# Editing an antibody Fv against an RcnB family protein

The target is an RcnB family protein from Novosphingobium.

Target sequence: MWDRGWRSDRRYDWYGWRSGHRDTFHLGFYYPPYRGYNYSRIGIGFFLGSAFYGSDYWIADPWAYRLPPAYGPYRWVRYYNDALLVDVDDGQVVDVLYGVFW

Starting Fv, numbered sequentially along each chain: VH: QVQLQESGPGLVKPSQTLSLTCTVSAYSITKGSAWNWIRQHPGKGLEWIGYISFKGKIKYNPSLKSRVTISRDTSKNQFSLKLSSVTAADTAVYYCARYDYDTNKESWGQGTTLTVSS VL: DIQMTQSPSSLSASVGDRVTITCRASQNDDSYFAWYQQKPGKVPKPLIYSASNLQSGVPSRFSGSGSGTDFTLTISSLQPEDVATYFCHQSGYYTQTFGAGTKLELK

Everything said here about binding comes from computed structures and outcomes, not from measurements.

## Step 1: H:Y101F

H: and L: mark the binder's heavy and light chains, and unprefixed residues belong to the target. H:Y101, in CDR-H3, rests against F47, L48 and D90 and hydrogen-bonds to the D90 backbone.

Phenylalanine leaves predicted stability about the same, so the starting design remains the baseline. Only the F47 contact survives, which suggests that the ring matters more than the hydroxyl.

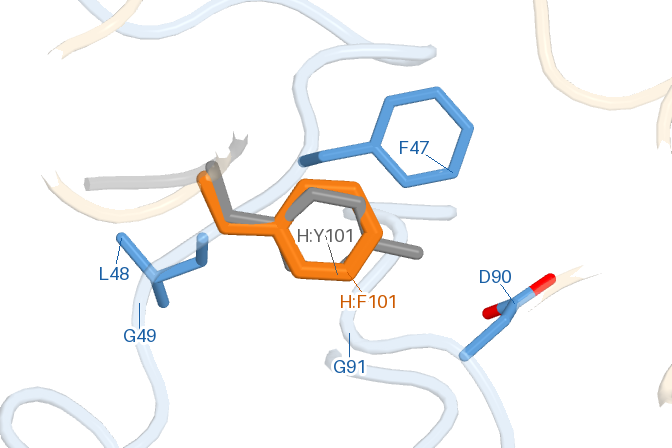
H:Y101F near F47, L48 and D90, with the old side chain in gray, the new one in orange and target residues in blue. These views use one predicted model apiece and draw its polar contacts as dashes; a bond that most other predictions lack is treated as absent in the text.

## Step 2: H:A34V + L:G92S

H:A34, in CDR-H1, touches F47. L:G92, in CDR-L3, hydrogen-bonds through its backbone to Q92.

The pair is predicted to stabilize the complex and becomes the baseline. Both contacts persist, L:S91 gains a hydrogen bond to the G45 backbone, and H:K57 replaces H:K59 as the salt-bridge partner of D90. Valine may fill the space beside F47 better, and serine may steady its loop, but neither edit can be credited separately.

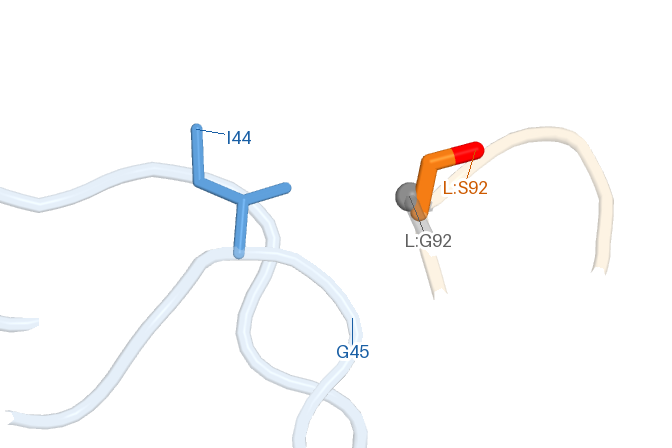
L:G92S beside I44 and G45.

## Step 3: H:S53T + H:Y99V

In CDR-H2, H:S53 lies against D90 and hydrogen-bonds to the D89 backbone. In CDR-H3, H:Y99 contacts F47.

The predicted effect is roughly neutral, and neither edit is kept. H:V99 has no lasting target contact. H:T53 gives up the hydrogen bond but touches both F47 and D90, so its added methyl may make up for some lost packing.

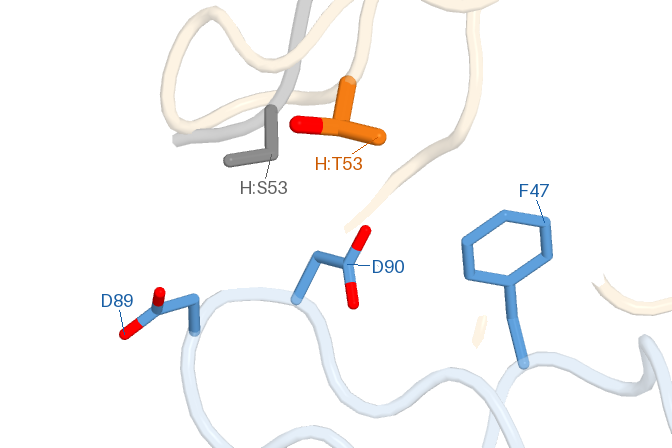
H:S53T with F47, D89 and D90.

## Step 4: L:Y93E

L:Y93, in CDR-L3, hydrogen-bonds to Y74 and D87 and leans on Q92 and V94.

Here the predicted effect is positive, and the glutamate joins the baseline. L:E93 still touches V94 and forms a salt bridge with R4, while L:D30 loses its own bridge to R4 and gains contact with Y98. A flexible acidic side chain within reach of this arginine appears to be worth more than the tyrosine's hydrogen bonds.

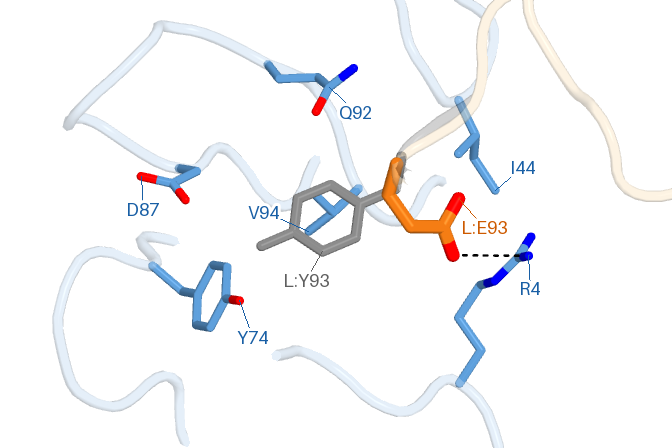
L:Y93E among R4, Y74, D87, Q92 and V94.

## Step 5: H:S53I

H:S53 still contacts D90 and bonds to the backbone of D89.

Isoleucine is predicted to destabilize the complex and is dropped. It touches D90 without the hydrogen bond, and H:Y51 loses its hold on D90. Threonine gave up these same interactions without a net penalty, so the likelier problem is a larger, wholly nonpolar group next to an acidic loop.

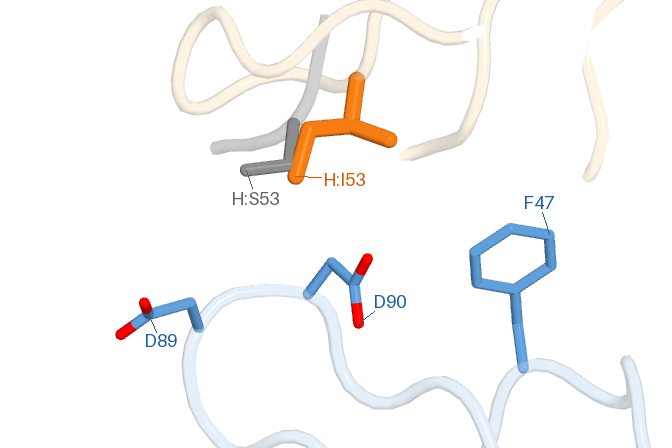
H:S53I next to F47, D89 and D90.

## Step 6: H:S53N

Asparagine now replaces the same serine beside D89 and D90.

The predicted effect is strongly negative, and the serine stays. No reliable binding arrangement emerges, so there are no new contacts to interpret. Taken together, the variants suggest that polarity is not enough and that the site favors a small hydroxyl-bearing side chain.

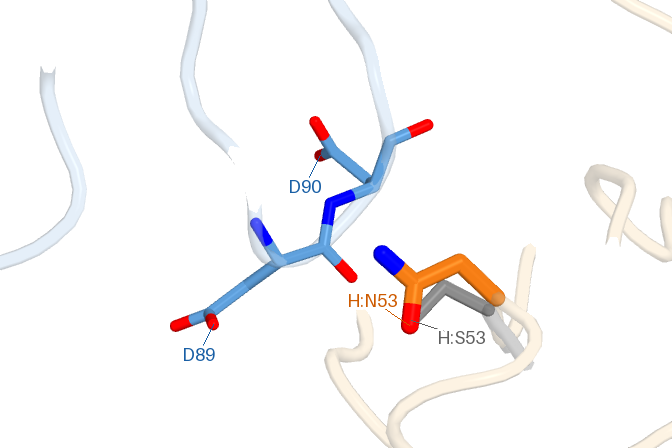
H:S53N overlaid on the earlier design's pose, with D89 and D90.

## Step 7: L:S31G

L:S31, in CDR-L1, only grazes G43 and I44.

This edit is predicted to destabilize the complex, leaving the baseline unchanged. Glycine still brushes I44, but its neighbors loosen: L:D30 leaves Y98 and L:Y32 leaves G43. The direct contacts explain little, though glycine's flexibility may unsettle the loop.

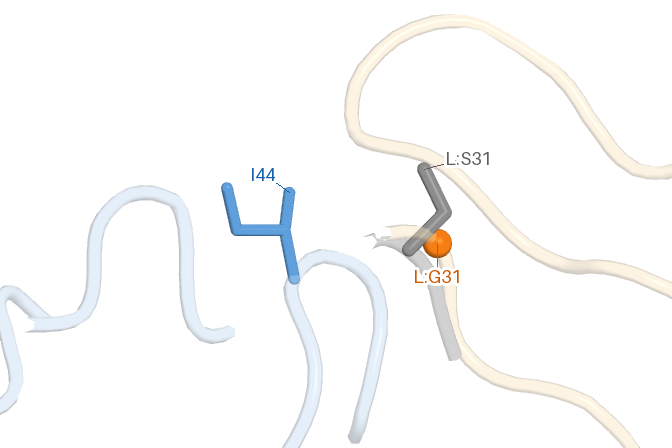
L:S31G alongside I44.

## Step 8: H:Y99V + L:E93Y

H:Y99 sits against F47, while L:E93 pairs with R4 and touches V94.

Together the edits have a negative predicted effect and are not carried forward. Valine again makes no stable contact. The restored tyrosine recovers its bonds to Y74 and D87, and R4 returns to L:D30. Losing the glutamate probably contributes, given step 4, but H:Y99V may share the cost.

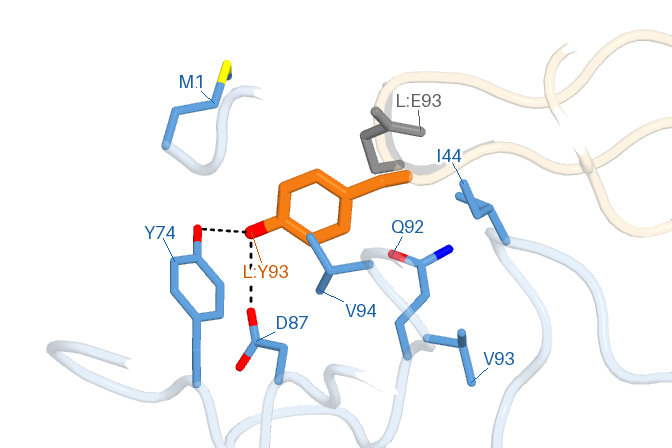
L:E93Y with I44, Y74, D87, Q92 and V94.

## Step 9: H:V34Y

H:V34 presses against the ring of F47.

Tyrosine is predicted to destabilize the complex severely, and valine is retained. The variant cannot be placed on the target with confidence. A large ring plausibly competes for the space that F47 occupies.

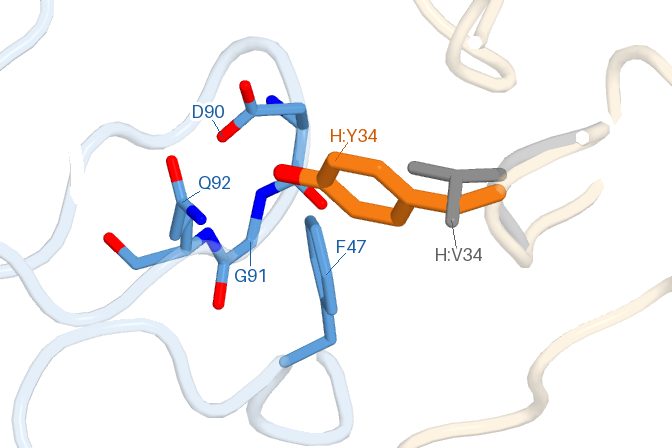
H:V34Y superimposed on the earlier design's pose, near F47, D90 and Q92.

## Step 10: H:Y51F

H:Y51, in CDR-H2, contacts F47 and D90 and donates a hydrogen bond to D90.

The predicted effect is large and negative, so the edit is discarded. Phenylalanine keeps both packing contacts but cannot form the bond, perhaps leaving the carboxylate beside a nonpolar ring. That explanation is incomplete, since the bond also disappears in step 3 without a net cost.

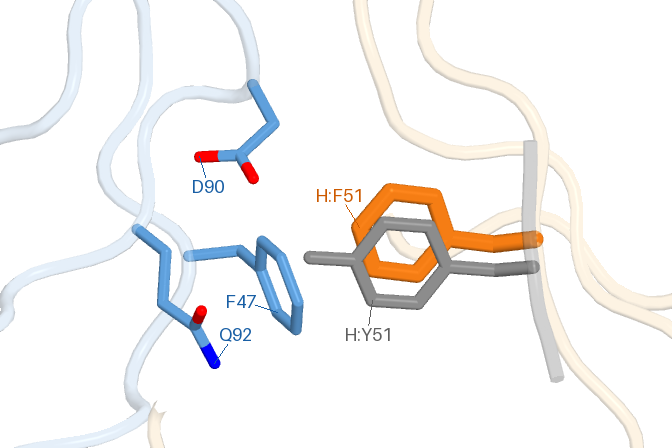
H:Y51F with F47, D90 and Q92.

## Step 11: L:N53S

L:N53, in CDR-L2, hydrogen-bonds to S40.

Predicted stability is essentially unchanged, and the baseline keeps asparagine. Serine makes the same bond, although a few contacts elsewhere lapse. Either small polar side chain seems adequate here.

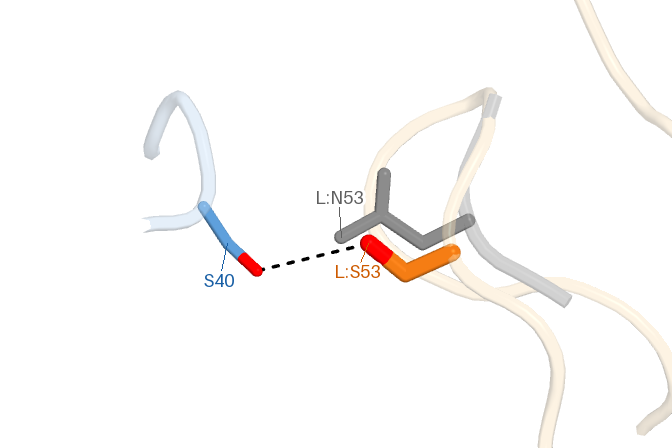
L:N53S beside S40.

## Step 12: H:Y51H

This edit returns to H:Y51, which spans F47 and D90.

Histidine is predicted to destabilize the complex and is set aside. It touches F47 but no longer D90, whose salt bridge passes from H:K57 to H:K59. The penalty is smaller than for phenylalanine, possibly because a polar ring is easier to accommodate near an acid, even without tyrosine's reach.

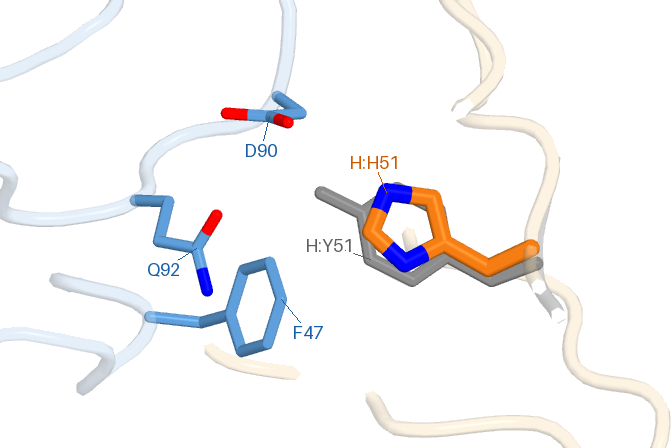
H:Y51H near F47, D90 and Q92.

## Step 13: H:V34M

Methionine takes the place of H:V34, which contacts F47.

A strongly negative effect is predicted, and the baseline stands. As with tyrosine, no dependable pose is found. Methionine is both hydrophobic and flexible, so the likely limit at this position is size.

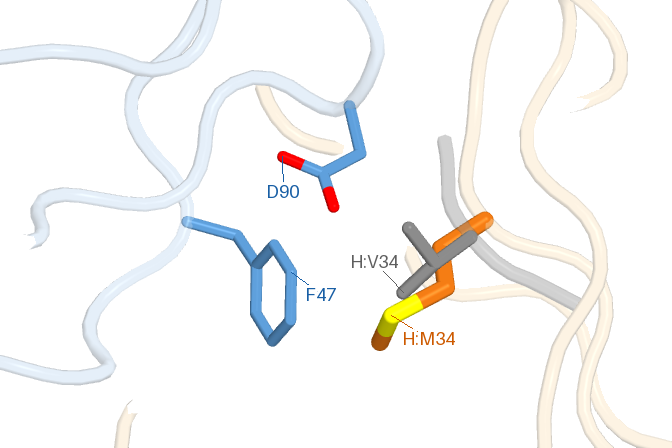
H:V34M with F47 and D90.

## Step 14: L:S92Y

L:S92 uses its backbone to hydrogen-bond to Q92.

The substitution is predicted to destabilize the complex and is not adopted. Tyrosine merely skims R4, the backbone bond to Q92 passes to L:E93, and L:D29 loses its bond to R4. The bulky ring seems to disturb its surroundings while adding little contact.

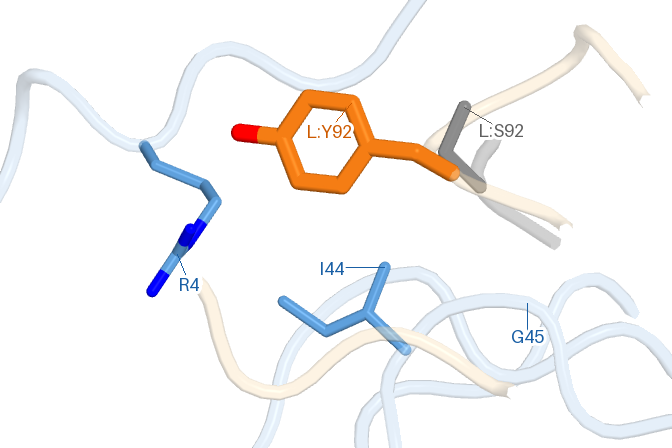
L:S92Y near R4, I44 and G45.

## Step 15: H:V34E + H:K55N

H:V34 lies against F47, and H:K55, in CDR-H2, against D89.

For this pair the predicted effect is strongly negative, and both edits are dropped. The Fv adopts a different pose, with H:E34 forming a salt bridge to R35 and H:N55 hydrogen-bonding to D56. A charge beside F47 and the loss of a lysine near the acidic loop could each disfavor the earlier pose, and their effects cannot be separated.

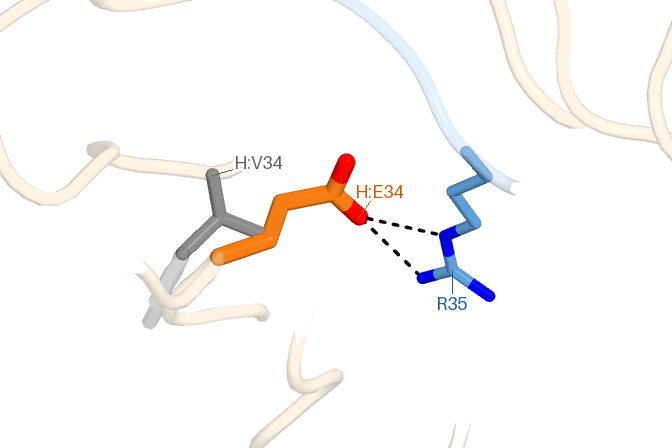
H:V34E with R35, the old binder overlaid on the new pose.

## Step 16: L:Y32F

L:Y32, in CDR-L1, lies along G43, G45 and F46 and shares a backbone-to-backbone hydrogen bond with I44.

Phenylalanine is predicted to destabilize the complex, so tyrosine remains. Of those contacts, only F46 is left. The lost bond does not involve the hydroxyl, which suggests that this group helps indirectly by positioning the loop.

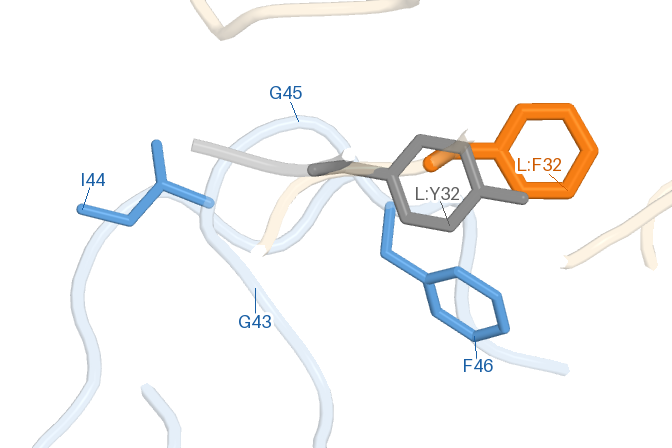
L:Y32F along G43, I44, G45 and F46.

## Step 17: H:F54H

H:F54, in CDR-H2, rests against D90.

Histidine is predicted to stabilize the complex and enters the baseline. It keeps the D90 contact as the pose shifts: H:S53 reaches F47, H:K55 meets D90 and H:K57 hydrogen-bonds to Q92. Meanwhile, H:Y51 loses its bond to D90, and H:S53 its bond to D89. A polar ring probably suits the aspartate better than phenylalanine does, though the gain may also come from the rearrangement.

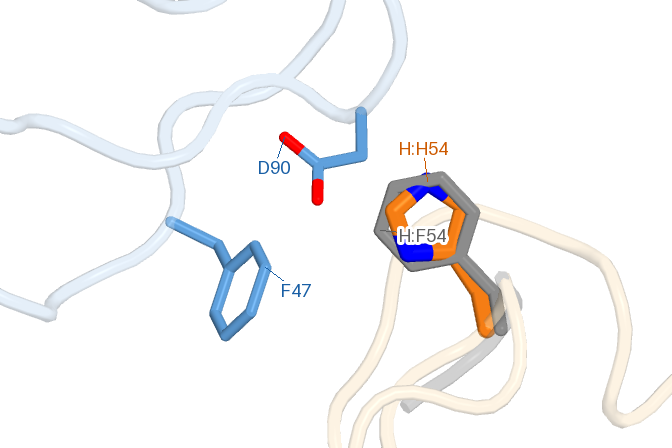
H:F54H with F47 and D90, the old binder overlaid on the new pose.

## The resulting design

The best design carries H:A34V + H:F54H + L:G92S + L:Y93E. It is predicted to form a much more stable complex than the starting Fv, and its interface is modelled with confidence.

Final sequence: VH: QVQLQESGPGLVKPSQTLSLTCTVSAYSITKGSVWNWIRQHPGKGLEWIGYISHKGKIKYNPSLKSRVTISRDTSKNQFSLKLSSVTAADTAVYYCARYDYDTNKESWGQGTTLTVSS VL: DIQMTQSPSSLSASVGDRVTITCRASQNDDSYFAWYQQKPGKVPKPLIYSASNLQSGVPSRFSGSGSGTDFTLTISSLQPEDVATYFCHQSSEYTQTFGAGTKLELK

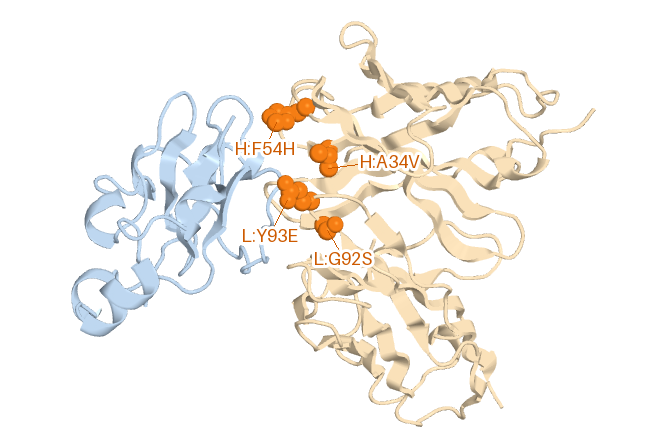
The whole final complex, with the target in pale blue, the binder in pale orange and side chains that differ from the start as orange spheres.

## What this target wants from a binder

The modelled interface centers on two aromatic loop residues. F47 is surrounded by H:V34, H:Y51, H:S53 and H:Y101, while F46 meets L:Y32 and L:S91. The predictions favor a compact nonpolar residue at H:34, a small hydroxyl-bearing one at H:53, and tyrosine at H:51 and L:32. H:101 tolerates phenylalanine as well as tyrosine.

Around this core, the predictions favor complementary polarity. D90 is met by histidine at H:54 and lysines at H:55 and H:57, the last also bonding to Q92. R4 pairs with glutamate at L:93, and R41 with aspartate at L:30. At the edge, H:D102 bonds to Y34, and L:Y49, L:S50 and L:N53 make polar contacts along N38 to R41.

The predictions argue against bulk at H:34, H:53 and L:92, glycine at L:31, and removing the hydroxyl from H:Y51 or L:Y32. Acid at H:34 is also suspect, although it appears only alongside another edit.